Student: How can a nanobody grip a surface that mixes greasy helix side chains, charged groups and a strand's exposed backbone? That is the problem posed by the bacterial addiction module toxin RelE.

The target sequence is: MRPQAELDIDEAYRWYEMQRDGLGDAFLQSVSDALERIKENPDGYQLIDGQKRRVLLHGFPYSLFFTIVDETVAVLGCFHASRNPTVWKKRR

The starting nanobody is: EVQLVESGGGVVQPGGSLRLSCAASGFTFSGLFMSWVRQAPGKGPEWVSWITAKGGGKFYADSVKGRFTISRDNSKNTLYLQMNSLRPEDTALYYCARDVLIIYLTGRGYSSQGTLVTVSS

A model of the two together, with the target as the first chain:
């Protein structure tokens, strides 16, 4: 099964590239910066739904949603701030 | 069984170039983001670059931007890293990895042997 979070990121990347050349690459840079922030302090992000946590992307109206299990971080989704919360609450 | 086999490392002088390859098998390579990670002596692992499943989107660490180029050939299940203008700071063991969105906090999630790059005069 293809990871749903990678599909979320690829969809946003393609949308931003359609708006302006290079904007999609800037979006991916923001994703990577957020992953580094999670890596540096994964427990520093507030629980928002049981075991799920959220980190905002800098410069884009998106968040990464992740969980921590057995010293492993798994990103479950990447969603626009205006999306219905049920979309990320269903991700496991 | 999932296998990732790196090659193309070696010893090179500062300013030189190397091209790393990563042969993948045992999974649907074209469906996953792929990354290059490096680990210098005495340091923790560092993401060097990653690439989207179809190869359209690419990320580079600031330390390598403009010098390194990630690419993939999905028909050959192969990931590449072209490294130009190499510096002594680039000396490290380089790994390819799948599952960019999974972070192993203990630093023990990667199963490949890697390929050693040494930049020395």
């Amino acid at each position: 099964m293809r990871p749903q979070a990678e599909l979320d990121i690829d969809e946003a990347y393609r949308w931003y590239e359609m708006q302006r050349d290079g904007l999609g690459d800037a979006f991916l840079q923001s994703v990577s910066d957020a992953l580094e922030r999670i890596k540096e302090n994964p427990d520093g992000y507030q629980l928002i739904d049981g075991q799920k946590r959220r980190v905002l992307l800098h410069g884009f109206p998106y968040s990464l949603f992740f969980t921590i299990v057995d010293e492993t971080v798994a990103v479950l989704g990447c969603f626009h701030a205006s999306r219905n919360p049920t979309v990320w609450k269903k991700r496991r | 069984e999932v296998q990732l086999v790196e090659s193309g490392g070696g010893v090179v002088q500062p300013g030189g170039s190397l091209r790393l390859s990563c042969a993948a098998s045992g999974f649907t390579f074209s469906g996953l983001f792929m990354s290059w990670v490096r680990q210098a002596p005495g340091k923790g692992p560092e993401w060097v670059s990653w690439i989207t499943a179809k190869g359209g989107g690419k990320f580079y660490a600031d330390s390598v931007k403009g010098r390194f180029t990630i690419s993939r050939d999905n028909s050959k299940n192969t990931l590449y890293l072209q490294m130009n203008s190499l510096r002594p700071e680039d000396t490290a063991l380089y790994y390819c990895a799948r599952d960019v969105l999974i972070i192993y906090l203990t630093g023990r999630g990667y199963s490949s042997q890697g390929t050693l790059v040494t930049v020395s005069s």

Tutor: It must cover the nonpolar patches while leaving polar groups with partners. At the start, binder Phe33, Trp47, Trp50 and Phe59 lie against the target's helices, while Leu101, Ile103 and Leu105 in CDR3, the third binding loop, pair their backbone with the target's. Numbering is sequential along each chain. All the structures here are modeled, so every effect on binding is a prediction too.

Student: What does K54L in CDR2 do?

Tutor: This variant is expected to be a stronger binder and becomes the running best. Neither lysine nor leucine holds a steady target contact here, and binder Pro45 loses its backbone hydrogen bond to target Lys39, so the contacts don't explain the gain.

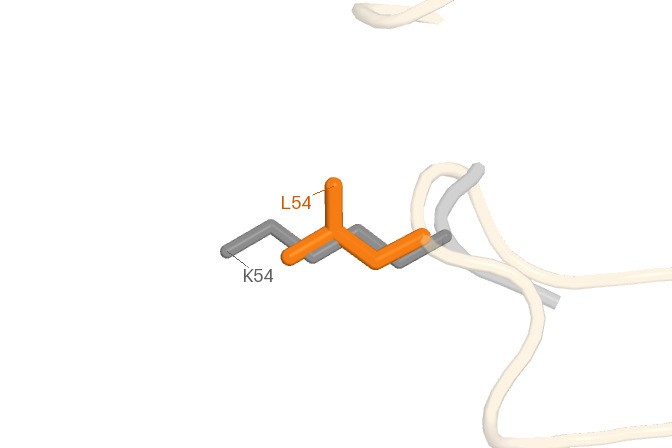
K54L, with the old side chain gray and the new orange; target residues, blue in other close-ups, are too distant to draw. Here and below, any dashes link polar atoms that lie close in one sampled model; the description keeps to bonds found in a majority of the models.

Student: With Leu54 kept, what about L101I/T106K in CDR3?

Tutor: Expect a much weaker binder, with no reliable placement on the target. Binder Leu101 nestles among target Ala5, Glu6, Ile9, Leu35 and Val75, whereas Thr106 only grazes target Glu71. Isoleucine branches nearer the backbone and may fit poorly, but either replacement could be responsible.

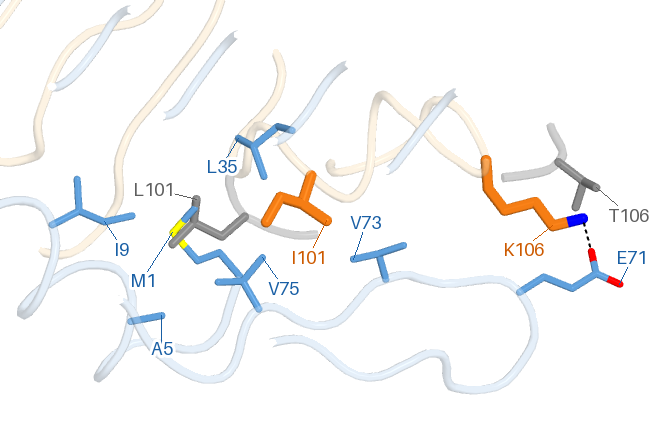
L101I/T106K with target Met1, Ala5, Ile9, Leu35, Glu71, Val73 and Val75.

Student: And T106G alone?

Tutor: It is expected to be a far weaker binder than the running best, and its pose is uncertain. Threonine's faint contact with target Glu71 hardly accounts for that. Glycine may make the loop too flexible.

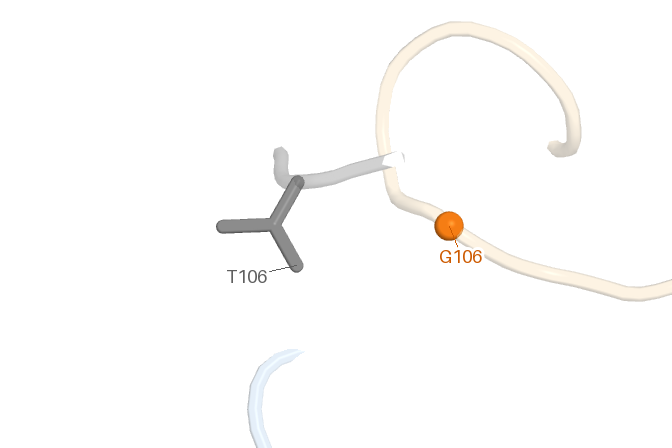
T106G, with the old binder laid onto the new pose and no target residue near enough to draw.

Student: How does W50F, at the start of CDR2, fare?

Tutor: A much weaker binder is expected. Trp50 covers Leu28, Val31 and Ser32 on a target helix, and the variant has no dependable pose. Phenylalanine is also aromatic, but perhaps too small to span that largely nonpolar patch.

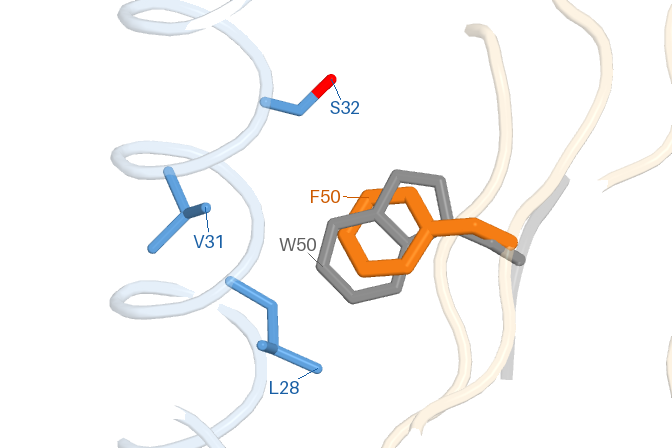
W50F beside target Leu28, Val31 and Ser32.

Student: What happens with L101R?

Tutor: That is expected to be a far weaker binder, with no convincing docked arrangement. Arginine brings a long, charged side chain to where leucine meets target Ile9, Leu35 and Val75. Burying a charge among those hydrocarbons is probably costly.

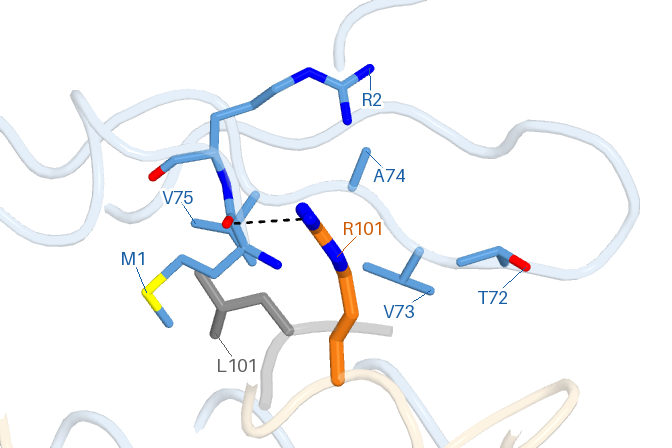
L101R, with the old binder laid onto the new pose, near target Met1, Arg2 and Thr72 through Val75.

Student: What about G57A in CDR2?

Tutor: The expectation is a much weaker binder. Gly57 brushes target Tyr13, Asp25 and Leu28, while the alanine variant cannot be placed with confidence. There may be no room for a methyl group, or the loop may need backbone angles that favor glycine.

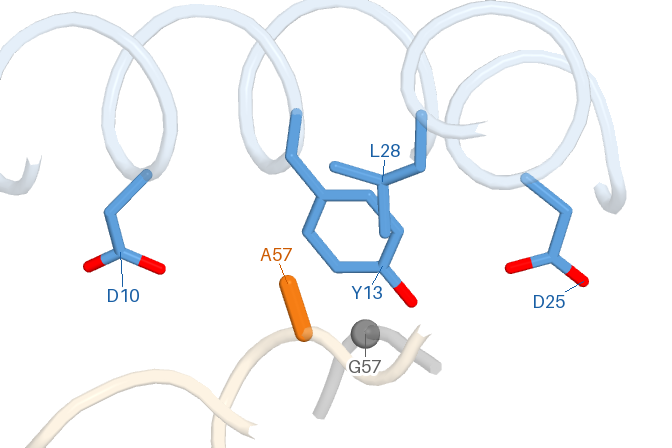
G57A with target Asp10, Tyr13, Asp25 and Leu28.

Student: And F59M, a little further along?

Tutor: It too is expected to be a far weaker binder. Phe59 rests against target Gln29 and Ser32, and no trustworthy pose emerges with methionine. A flat, rigid ring plausibly covers this helix surface better than a flexible chain.

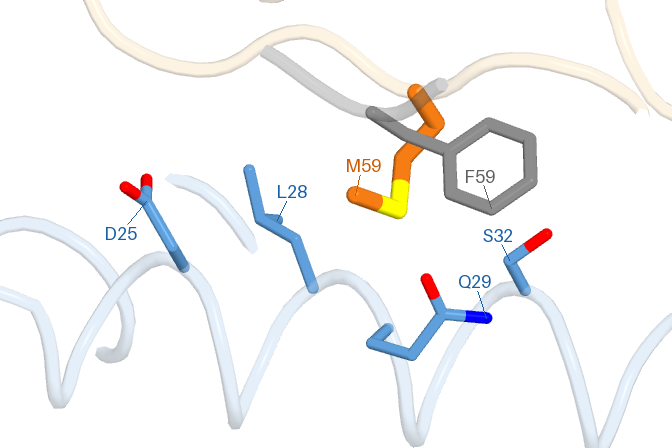
F59M with target Asp25, Leu28, Gln29 and Ser32.

Student: What does F33K/K58F do across CDR1 and CDR2?

Tutor: The pair is expected to make a much weaker binder, with its placement unresolved. Phe33 lies against target Glu6, Ile9 and Asp10 and makes a backbone hydrogen bond to Glu6; binder Lys58 merely skims target Asp25 and Leu28. Losing the Phe33 ring is a plausible cause, but the replacements aren't tested separately.

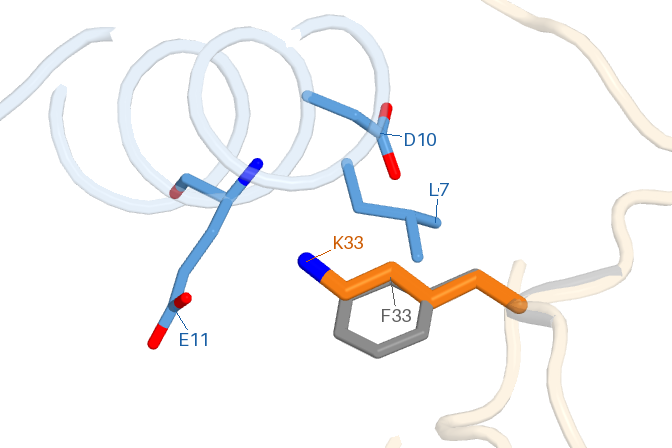
F33K, with the old binder laid onto the new pose, near target Leu7, Asp10 and Glu11.

Student: How about I103M in CDR3?

Tutor: A far weaker binder is expected. Methionine keeps isoleucine's contacts with target Leu35, Ile38 and Val73, including the backbone pairing with Val73, but loses Lys39. Binder Trp47 also loses target Glu36, and binder Leu101 loses target Leu35.

Hydrogen bonds form from binder Pro45 and Lys65 to target Lys39 and Gln29, respectively, but binder Asp99 now approaches target Glu6. Looser packing and repulsion between these acids may outweigh the new bonds.

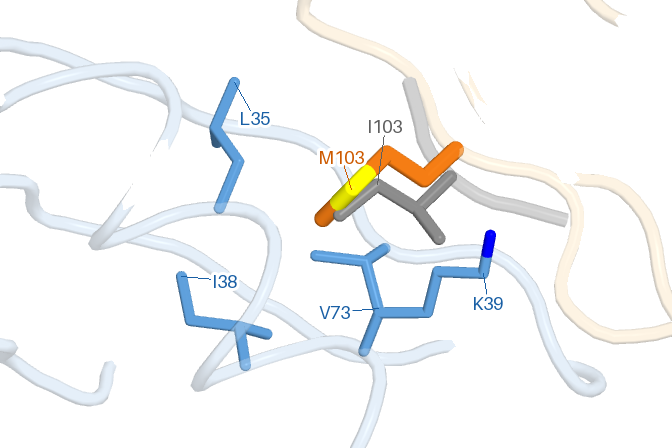
I103M among target Leu35, Ile38, Lys39 and Val73.

Student: What comes of V100L/L101I?

Tutor: This variant is expected to be a much weaker binder and lacks a reliable pose. Val100 only lightly meets target Glu6 and Leu35, while its neighbor Leu101 is well packed. Both variants containing L101I fare badly, which suggests that leucine's shape matters, though neither isolates it.

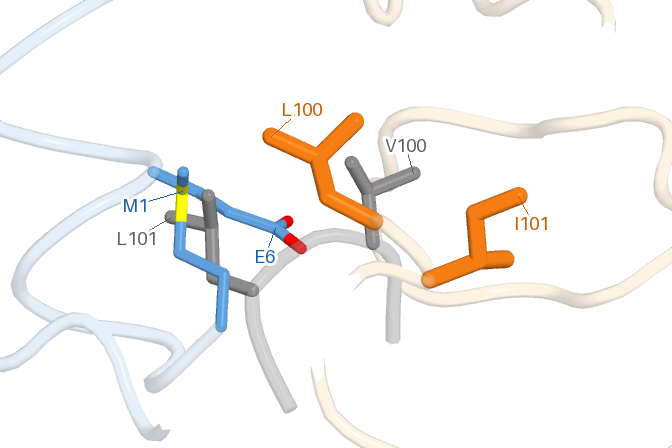
V100L/L101I, with the old binder laid onto the new pose, near target Met1 and Glu6.

Student: And I103Y?

Tutor: Tyrosine is expected to give a far weaker binder, with no clear seat on the target. Its ring may be too bulky for the space among target Leu35, Ile38, Lys39 and Val73. Together with the methionine result, this suggests a preference for isoleucine's compact, branched shape.

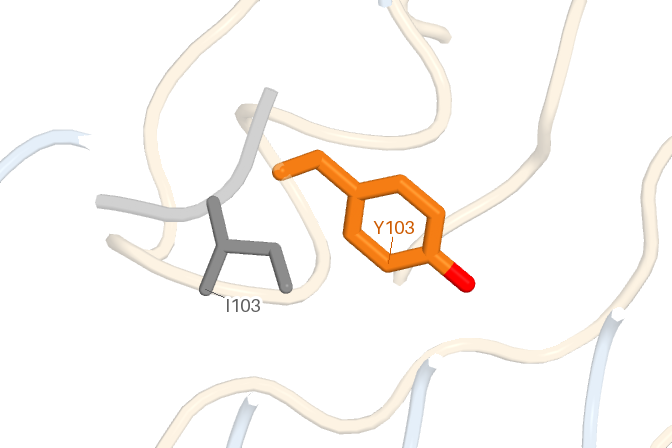
I103Y, with the old binder laid onto the new pose and no target residue within drawing range.

Student: What about G31D/L32Y in CDR1?

Tutor: This is expected to be a much stronger binder, and both replacements join Leu54 in the running best. Gly31 offers target Arg2 a backbone hydrogen bond, whereas Asp31 lies against it and forms a salt bridge. Tyr32 retains leucine's contact with target Pro3 and adds a hydrogen bond to the backbone of target Met1.

Binder Lys58 also gains a backbone hydrogen bond to target Asp25, and binder Lys65 bonds to target Gln29. Better polar pairing with the target's N-terminal loop probably helps, although the credit can't be divided.

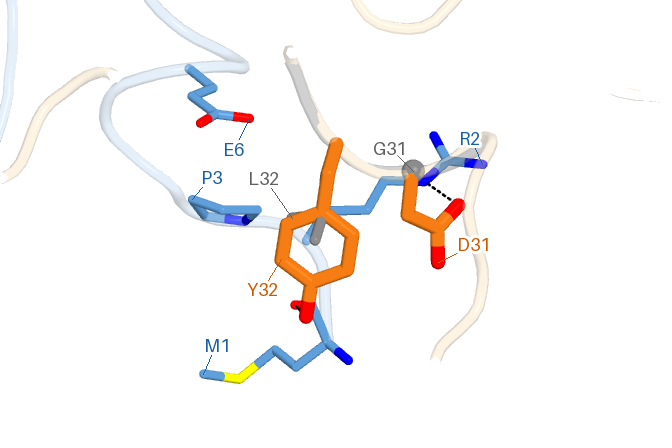
G31D/L32Y with target Met1, Arg2, Pro3 and Glu6.

Student: On that background, what does G55Y do in CDR2?

Tutor: A stronger binder is expected, and it becomes the running best. Glycine has no steady partner, but Tyr55 lies against target Asp10, Tyr13 and Arg14, hydrogen bonding to Arg14 and, through its backbone, to Asp10. Binder Thr52 also gains packing and a hydrogen bond with Asp10, and the backbone of binder Ser30 bonds to target Arg2.

In exchange, binder Trp50, Gly56 and Lys58 lose hydrogen bonds to target Ser32, Tyr13 and Asp25, respectively. Wider coverage of the helix seems to outweigh those losses.

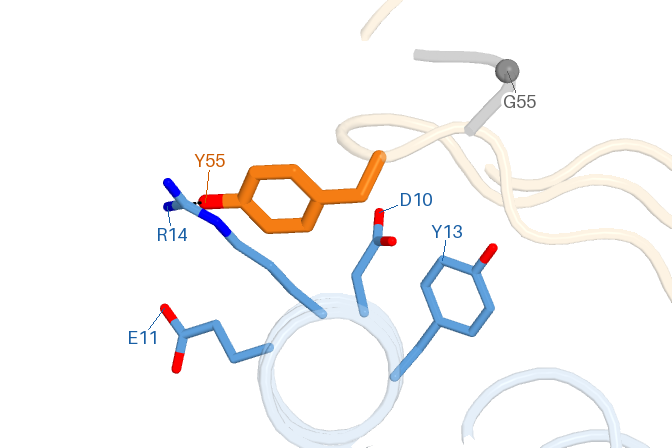
G55Y, with the old binder laid onto the new pose, beside target Asp10, Glu11, Tyr13 and Arg14.

Student: With Tyr55 kept, how does Y104S in CDR3 fare?

Tutor: It is expected to be about as strong a binder, so the running best stands. Tyr104 leans on target Thr72, whereas serine just grazes target Glu71, and binder Ile103 loses contact with target Ile38. The ring apparently contributes little.

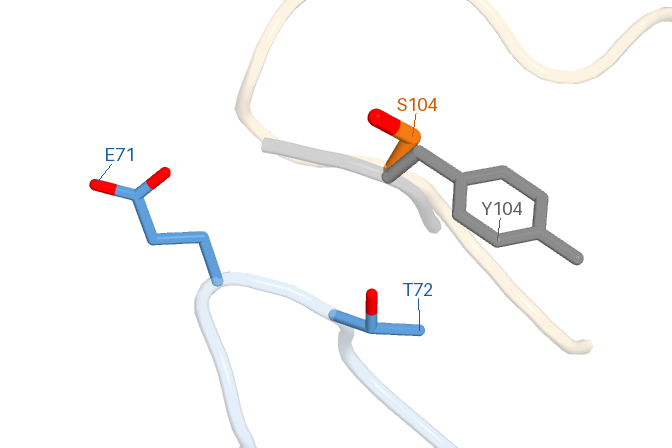
Y104S with target Glu71 and Thr72.

Student: And Y104K?

Tutor: Expected binding is essentially unchanged, and Tyr104 stays. Lysine keeps the contact with target Thr72, while binder Ile103 again loses target Ile38. Side chains alternate direction along an extended backbone, so this one may point away from the patch its neighbors fill.

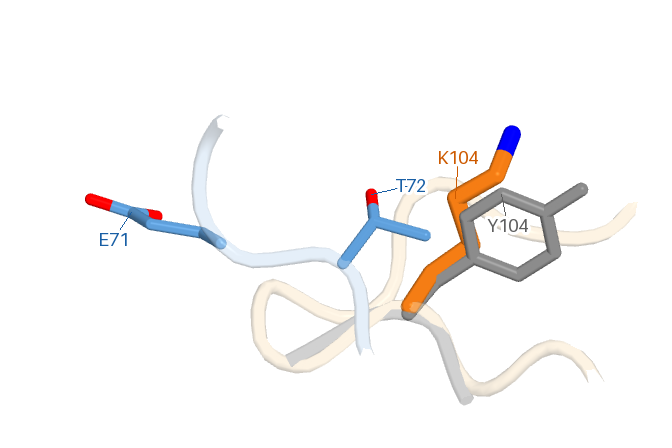
Y104K with target Glu71 and Thr72.

Student: What does T52W do in CDR2?

Tutor: The variant is expected to be a far weaker binder, without a credible pose. Thr52 fits against target Asp10 and Leu28 and hydrogen bonds to Asp10. Tryptophan removes the hydroxyl and probably overfills the space.

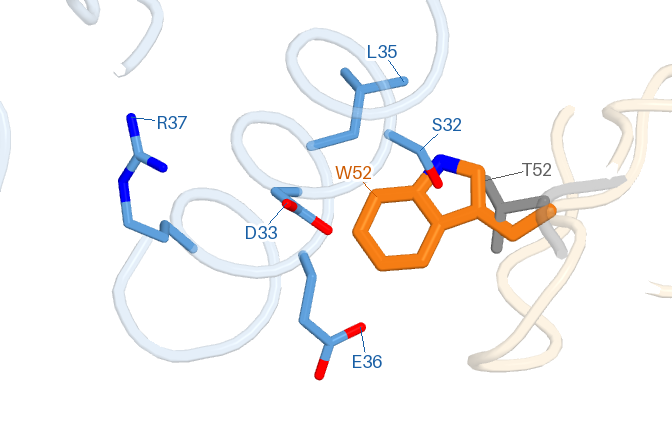
T52W, with the old binder laid onto the new pose, near target Ser32, Asp33, Leu35, Glu36 and Arg37.

Student: Which design is best overall?

Tutor: The one carrying G31D/L32Y/K54L/G55Y, which is expected to be a much stronger binder than the start. In its confidently modeled interface, Leu54 now touches target Arg2 and makes a backbone hydrogen bond to target Asp10.

Its sequence is: EVQLVESGGGVVQPGGSLRLSCAASGFTFSDYFMSWVRQAPGKGPEWVSWITALYGGKFYADSVKGRFTISRDNSKNTLYLQMNSLRPEDTALYYCARDVLIIYLTGRGYSSQGTLVTVSS

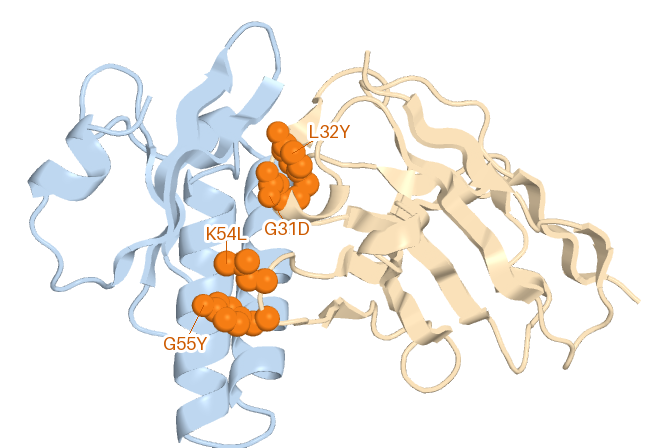
The whole final complex, with the target pale blue, the binder pale orange and side chains that differ from the start as orange spheres.

Student: So what does this target want from a binder?

Tutor: The predictions favor closely fitted aliphatic side chains at binder Leu101 and Ile103, with backbone pairing to the target continuing through Leu105. They favor aromatic cover for the helices from binder Trp50, Tyr55 and Phe59, alongside Phe33 and Trp47. At the target's N-terminal loop, they favor an acid at binder position 31 together with tyrosine at 32.

They also favor keeping binder Leu54, Thr106 and the small residues Thr52 and Gly57, while position 104 tolerates variety. They argue against positive charge at 101, a smaller ring at 50, extra bulk at 52 or 57, and assuming that one hydrophobic side chain can stand in for another.